# Side-chain preferences of a minibinder against FtsE

The target is the cell division ATP-binding protein FtsE.

Target sequence: MPNVVEARDLSLSYEKGHTVIEKANFNIRKGEFVFITGPSGSGKSTLLKSMYGSIKPTFGLLKVGELDLNTVSTSNLQELRTHLGIVFQDYKLVNEWTVAKNVALPLMIAGYSMDLQQTQVQRLLKHVKLGDYANRYPFELSGGEQQRVGVARALAKNPMMILADEPTGNLDDYSSNVIWDLLENACVQLQTTVVVVTHKIPMVFSLPYRHLILENKGVYEVH

Starting binder sequence: MTIQELAEQGNYVEAKKRLDEAYENGMDKKEFQEQIKEILLIMIKQGIENMTEDDLKVLASVVIDADELDKEVLQKGYKLLRQAILNQ

The predicted pose of the binder on its target:
């Protein structure tokens, strides 16, 4: 299977002089489910942010898809992002928008007609068990419901890769299991590459997965 | 100071507030849409580097209020909003 992420001698800093990842070597292949774990402050979120181009490498190579993120143009980075789904711990929904508009954002960027947006949004909301919620606003939703909106948004354009930052960190067990089921479904049914940053891998996770640990500025695979 | 001058100085919150007040006080829809487009074009030109969280709320409001648009401009606005979300 081809690589979706390739890191070679990769170093990352979250600000000048504060290196969190140093000389890391790893890859992520299409269709894999990958957990990245490590203690607080180990660079988990920094590593994830580098994969969608919000943080550039300080040294080494980071490729996502076919793009070298050290040299990628703004235009090509924006195009790469249309193929990524991002799930945030704090949801990052547009609070002034309805649920439907939040889910539609990737479709709006892709230039879908209004009719196609409406059709796809309804399918996505049904998929995440929020079929009647289209006209609600984020403040009307529980944390678990907000995260399911976030997952629906991430899935909207059938991305090549989902990048999830502590996707169940603020959720109870039931809501967490719903989110895990949705991410597992994307990997199994759509062959979506899924990368999850988290403190702990869930005990009930049923798919084969790879496990990368951030420790002492290094990235190591657990076998 | 005009709505456009406020937006050019990066004071998007006040620019949008004044525009909304003008619309509530009788500005016609065509003029409102022209001003919305102008604010959006200014935000696209200036980028997100110096935007506050309140400026992002203005961007979200402007792209929703823009209902008679050049599709290219609107898509640039949506991409700018995505960029802002990702960089929070």
């Amino acid at each position: 299977m081809p690589n979706v992420v390739e890191a070679r001698d990769l170093s990352l800093s979250y600000e000048k002089g504060h290196t969190v990842i140093e000389k890391a070597n790893f890859n992520i292949r299409k269709g894999e489910f990958v957990f990245i774990t490590g203690p607080s402050g180990s660079g988990k979120s920094t590593l994830l942010k580098s994969m969608y181009g919000s943080i550039k490498p300080t040294f080494g190579l980071l490729k996502v898809g076919e793009l070298d993120l050290n040299t990628v143009s703004t235009s090509n980075l924006q195009e790469l992002r249309t193929h990524l789904g991002i799930v945030f711990q704090d949801y990052k929904l547009v609070n002034e928008w309805t649920v439907a508009k939040n889910v539609a954002l990737p479709l709006m960027i892709a230039g879908y007609s209004m009719d196609l947006q409406q059709t796809q949004v309804q399918r996505l909301l049904k998929h995440v068990k929020l079929g009647d919620y289209a006209n609600r606003y984020p403040f009307e939703l529980s944390g678990g419901e907000q995260q399911r909106v976030g997952v629906a948004r991430a899935l909207a354009k059938n991305p090549m890769m989902i990048l999830a930052d502590e996707p169940t960190g603020n959720l109870d067990d039931y809501s967490s299991n719903v989110i895990w089921d949705l991410l597992e479904n994307a990997c199994v049914q759509l062959q979506t590459t899924v990368v999850v940053v988290t403190h702990k891998i869930p005990m009930v996770f049923s798919l084969p997965y790879r496990h990368l640990i951030l420790e002492n500025k290094g990235v190591y695979e657990v076998h | 100071m005009t709505i456009q001058e406020l937006a050019e100085q990066g004071n998007y919150v006040e620019a949008k507030k004044r525009l909304d007040e003008a619309y509530e006080n009788g500005m016609d829809k065509k003029e409102f849409q022209e001003q919305i487009k102008e604010i959006l074009l200014i935000m696209i030109k200036q980028g997100i580097e110096n935007m506050t969280e309140d400026d992002l709320k203005v961007l979200a409001s402007v792209v929703i209020d823009a209902d008679e648009l050049d599709k290219e401009v609107l898509q640039k606005g949506y991409k700018l909003l995505r960029q802002a979300i990702l960089n929070q």

All structures and effects on binding are computed predictions, not measurements.

## 1. L86R

The starting design serves as the first template. L86R replaces a leucine in binder helix 5 that lies against FtsE Y52, R81 and I86 and forms a backbone hydrogen bond to FtsE S54. Introduced into the binder, the edit gives a predicted affinity that is severely compromised, and the template is retained.

The mutant cannot be placed reliably on the target, so its contacts are unknown. A long, charged side chain is probably a poor match for a largely nonpolar site that already has an arginine of its own.

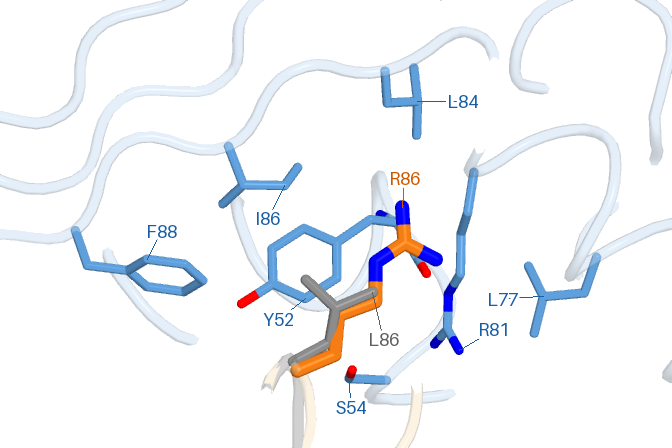
L86R laid onto the template's pose, with the old side chain in gray, the new one in orange, and FtsE residues including Y52, S54, R81 and I86 in blue. The close-ups each come from a single predicted structure, whose polar contacts are dashed; some don't hold up in repeat predictions, and the text doesn't count them.

## 2. K57R

K57R exchanges one basic residue for another in binder helix 4, where the lysine rests against FtsE E96. The edit likely makes the binder neither tighter nor looser than the template, and it is not kept.

The arginine maintains the contact and adds a salt bridge to E96. Lysine may already supply most of the benefit of a positive charge beside this glutamate.

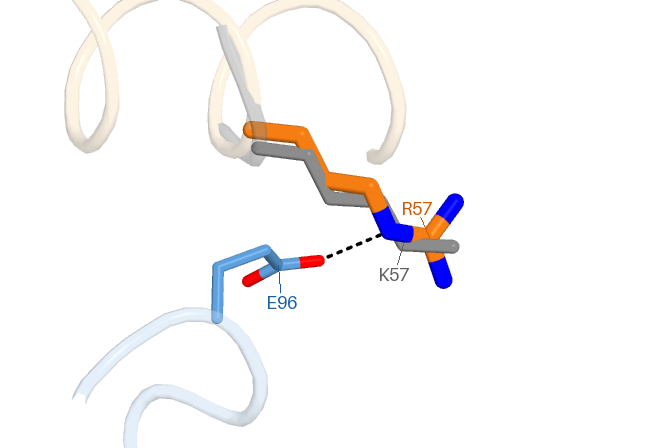
K57R beside FtsE E96.

## 3. S61K

S61K lengthens a helix 4 side chain that has no consistent contact with the target. Carrying this edit, the binder is predicted to bind better than the template, and the mutant takes its place.

The new lysine reaches FtsE E96, joining binder K57 there. Its length and charge plausibly let it engage an acidic side chain that serine is too short to meet.

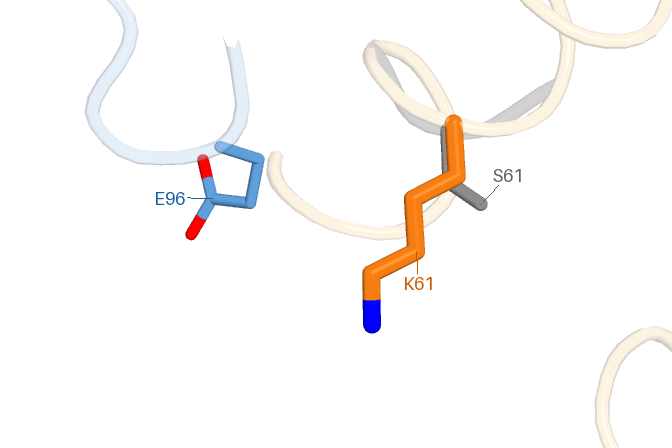
S61K beside FtsE E96.

## 4. Q88H

Q88H alters the binder's C-terminal residue, which leans on FtsE K92. If tested, this mutant should come out behind the template, so the glutamine stays.

The histidine only grazes K92. Its rigid ring may be less able than a flexible glutamine to settle along the lysine.

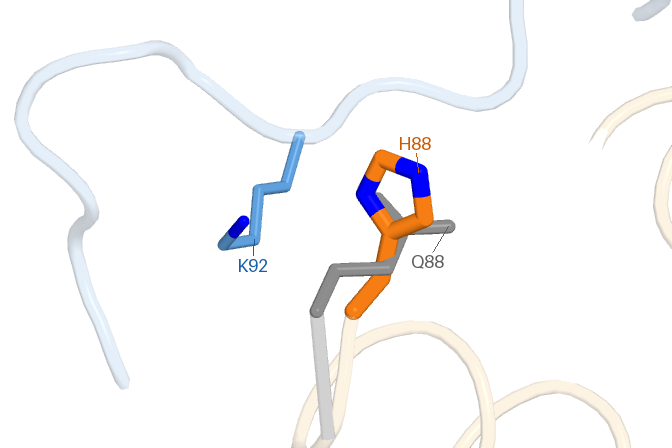
Q88H beside FtsE K92.

## 5. K71R

K71R changes a helix 5 lysine that makes no lasting contact with FtsE. With the edit introduced, computed affinity is conserved, and the template is left as it is.

The arginine finds no stable partner either, as might be expected of a charge-preserving exchange at the margin of the interface.

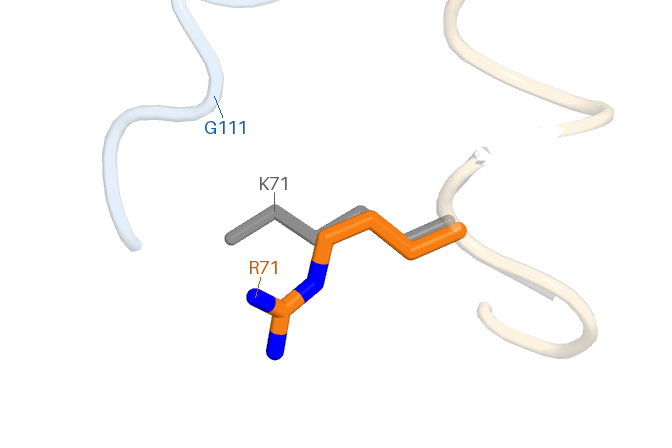
K71R with FtsE G111.

## 6. V63L

V63L enlarges a helix 4 valine that sits against FtsE W97. The edit is predicted to make a much tighter binder, and the template now carries S61K+V63L.

The leucine also contacts W97, while elsewhere binder Q75 comes to rest on FtsE G111. A slightly longer aliphatic side chain probably fits the tryptophan more closely, and it may also adjust how helix 5 meets the target.

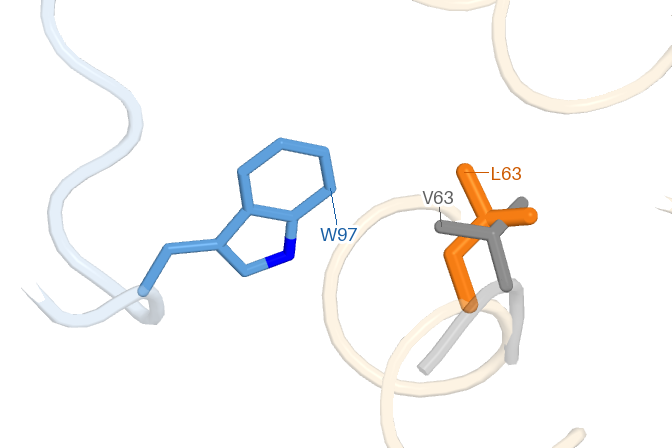
V63L beside FtsE W97.

## 7. K71Q

K71Q removes the charge from binder K71, which in the current template just brushes FtsE G111. Carrying the glutamine, the binder is essentially unchanged in modelled binding, and the edit is set aside.

The new side chain makes only glancing contact with FtsE M108 and G111. Since lysine, arginine and glutamine fare alike, this position appears to contribute little.

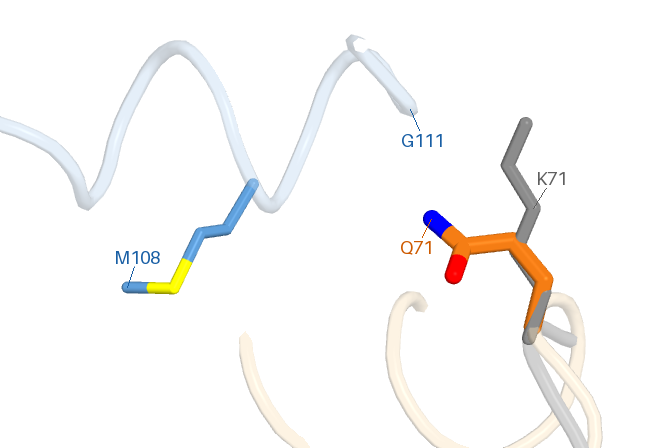
K71Q with FtsE M108 and G111.

## 8. K57I

K57I puts a branched, nonpolar residue in place of a binder lysine that contacts FtsE E96. In a test, the mutant would be expected to fall far behind the template, which keeps its lysine.

The isoleucine still touches E96, so contact alone is evidently not enough. Together with the tolerance for arginine, this suggests that position 57 needs a long, positively charged side chain to complement the glutamate.

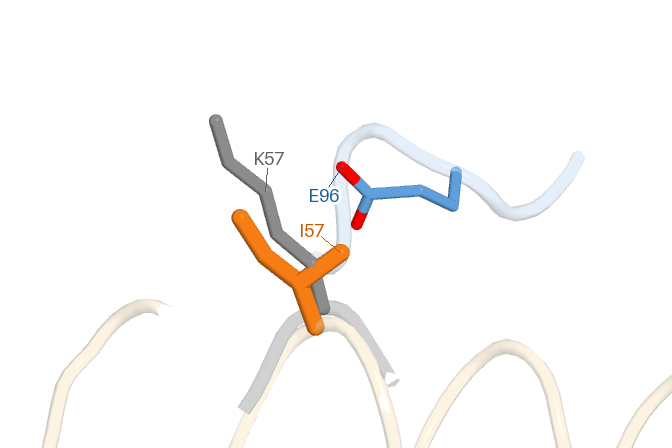
K57I beside FtsE E96.

## 9. R82I

R82I replaces a helix 5 arginine that hydrogen-bonds to FtsE T82 and to both the side chain and backbone of FtsE Q78, while lying against the target's R81 and I109. Introduced into the binder, the edit lowers predicted affinity, and it is not carried forward.

The isoleucine retains only the contact with I109. Short and branched near the backbone, it probably cannot span the gap to R81, and it offers nothing in exchange for the lost hydrogen bonds.

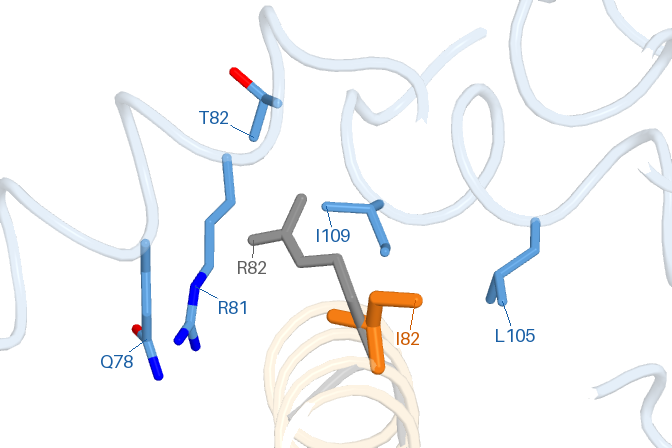
R82I among FtsE Q78, R81, T82, L105 and I109.

## 10. Y78Q

Y78Q replaces a helix 5 tyrosine nestled among FtsE W97, L105, M108 and I109. The edit is expected to make the binder far looser than the template, so the tyrosine remains.

The glutamine holds on to M108 alone, and binder Q75 loses its contact with FtsE G111. The aromatic ring likely covers this hydrophobic patch in a way that a slimmer, polar side chain cannot.

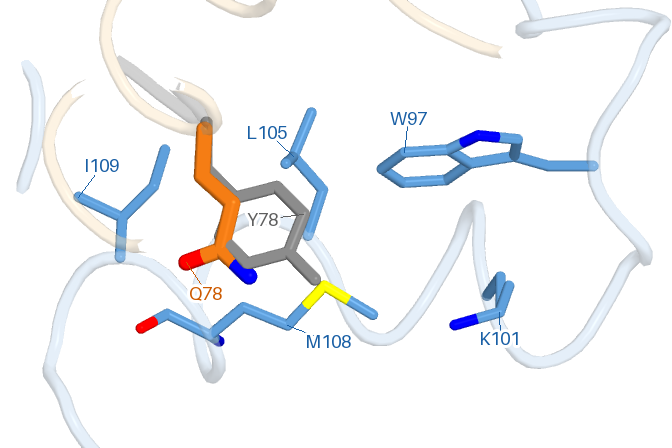
Y78Q among FtsE W97, K101, L105, M108 and I109.

## 11. L63F

L63F substitutes an aromatic ring for the binder leucine that meets FtsE W97. Carrying it, the binder is greatly impaired in predicted binding, and the template stands.

The phenylalanine still contacts W97, but binder Q75 parts from FtsE G111. The ring may be too bulky or too rigid for the space that leucine fills, disturbing the fit of the neighboring helix.

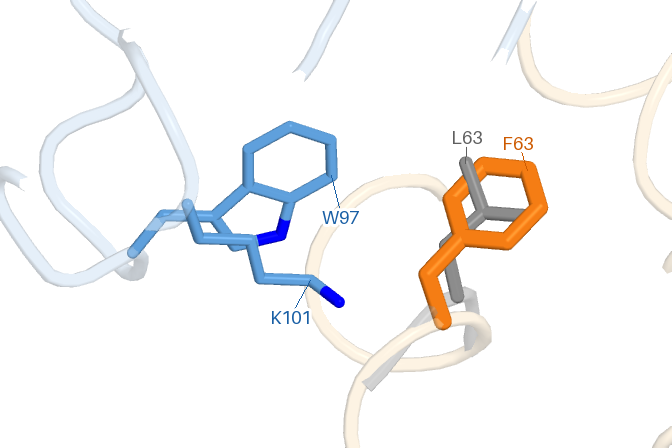
L63F with FtsE W97 and K101.

## 12. L63E

L63E places an acidic residue at the same binder position, where leucine adjoins FtsE W97. If tested, this mutant should trail the template by a wide margin, and it is discarded.

The glutamate scarcely meets W97. Binder Q75 again leaves FtsE G111, and binder R82 loses its hydrogen bonds to FtsE T82 and the backbone of FtsE Q78. Shielding a carboxylate from water beside a tryptophan is probably costly, and the disturbance seems to spread along helix 5.

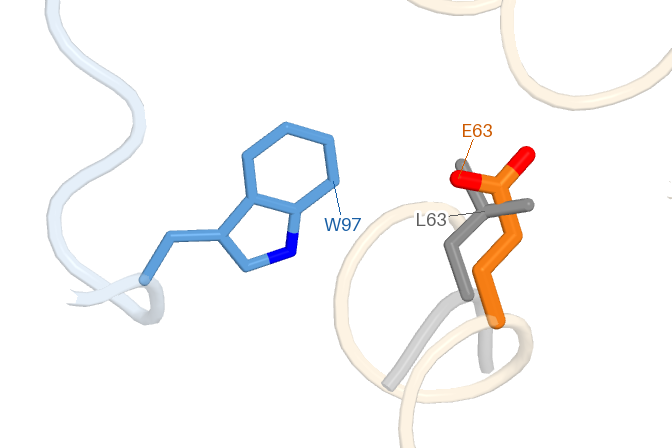
L63E beside FtsE W97.

## 13. K61H

K61H replaces the lysine introduced earlier into helix 4, which contacts FtsE E96. The edit gives a computed affinity far below that of the template, so the lysine is preserved.

The histidine remains against E96, but the contact between binder Q75 and FtsE G111 disappears. Being shorter and mostly uncharged at neutral pH, histidine presumably shares serine's shortcomings as a partner for the glutamate.

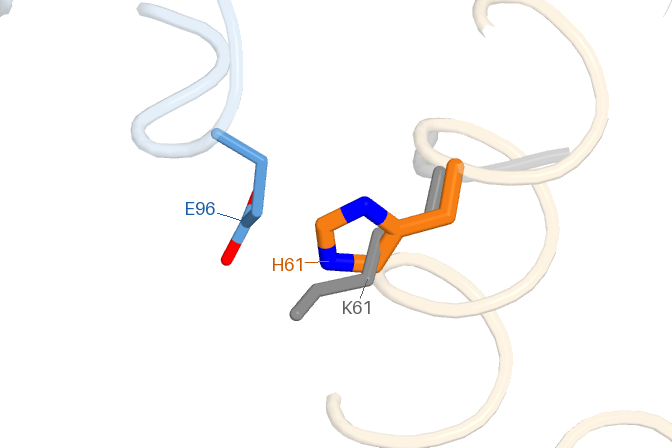
K61H beside FtsE E96.

## 14. R82F

R82F puts an aromatic ring in place of the binder arginine that hydrogen-bonds to FtsE Q78 and T82 and rests on FtsE R81 and I109. The edit is predicted to make the binder tighter than the template, and it is adopted.

The phenylalanine gives up those hydrogen bonds but, unlike isoleucine, contacts both R81 and I109. Meanwhile binder Q83 gains a hydrogen bond to FtsE Q78. Spanning R81 and I109 thus seems to matter more than the arginine's polar contacts, and a neutral ring may also avoid repulsion from R81.

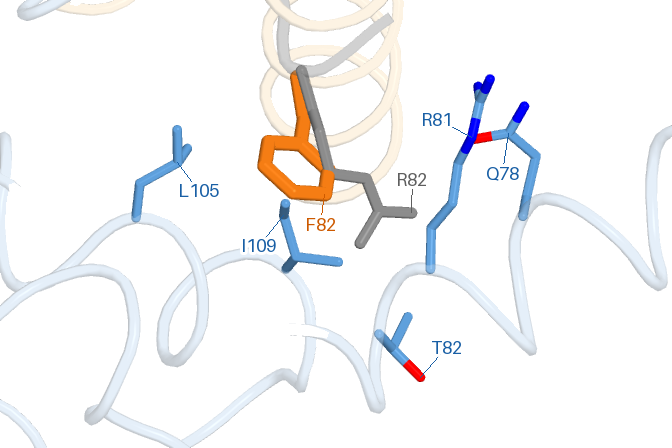
R82F among FtsE Q78, R81, T82, L105 and I109.

## 15. N50T

N50T alters a binder loop residue with no persistent target contact. Carrying the threonine, the binder is about level with the template in predicted binding, and the edit is not kept.

The threonine likewise stays clear of FtsE, which probably explains the lack of effect.

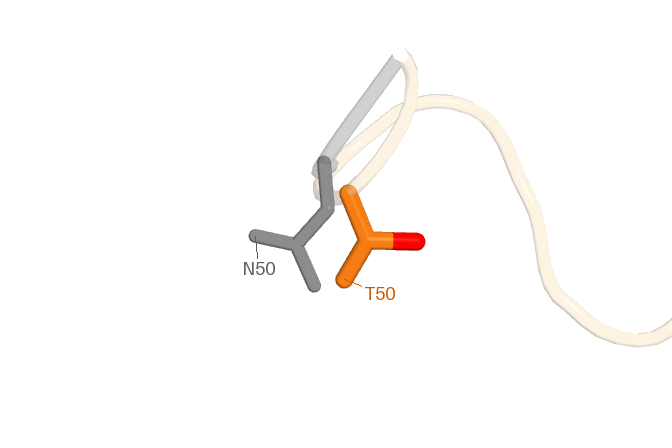
N50T, with no FtsE residue near enough to be drawn.

## The final design and what FtsE asks of a binder

The best design overall carries S61K+V63L+R82F. Its interface is modelled with confidence, and it is predicted to bind far better than the starting design.

Final binder sequence: MTIQELAEQGNYVEAKKRLDEAYENGMDKKEFQEQIKEILLIMIKQGIENMTEDDLKVLAKVLIDADELDKEVLQKGYKLLFQAILNQ

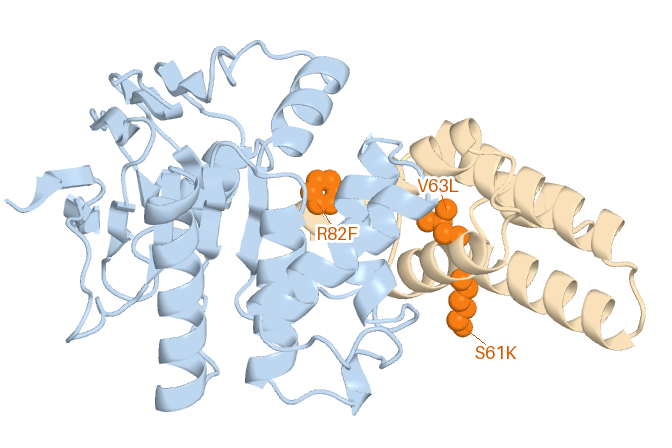
The final complex, with FtsE in pale blue, the binder in pale orange and the side chains changed by S61K+V63L+R82F as orange spheres.

On binder helix 4, the predictions favor long, positive side chains facing FtsE E96: lysine or arginine at position 57 and lysine at 61. Against FtsE W97 they favor a medium-sized aliphatic residue at 63, where leucine far outranks valine, phenylalanine and glutamate.

On helix 5, they favor broad nonpolar surfaces: tyrosine at 78 over the patch around FtsE W97, L105 and M108, phenylalanine at 82 across FtsE R81 and I109, and leucine at 86 against FtsE Y52, R81, I86 and F88. Glutamine is preferred to histidine at the binder's C terminus, while binder positions 50 and 71 are indifferent to the edits tried.

The predictions argue against removing positive charge near FtsE E96, placing charge at binder position 63 or 86, overfilling position 63, and shrinking the side chain at 78 or 82.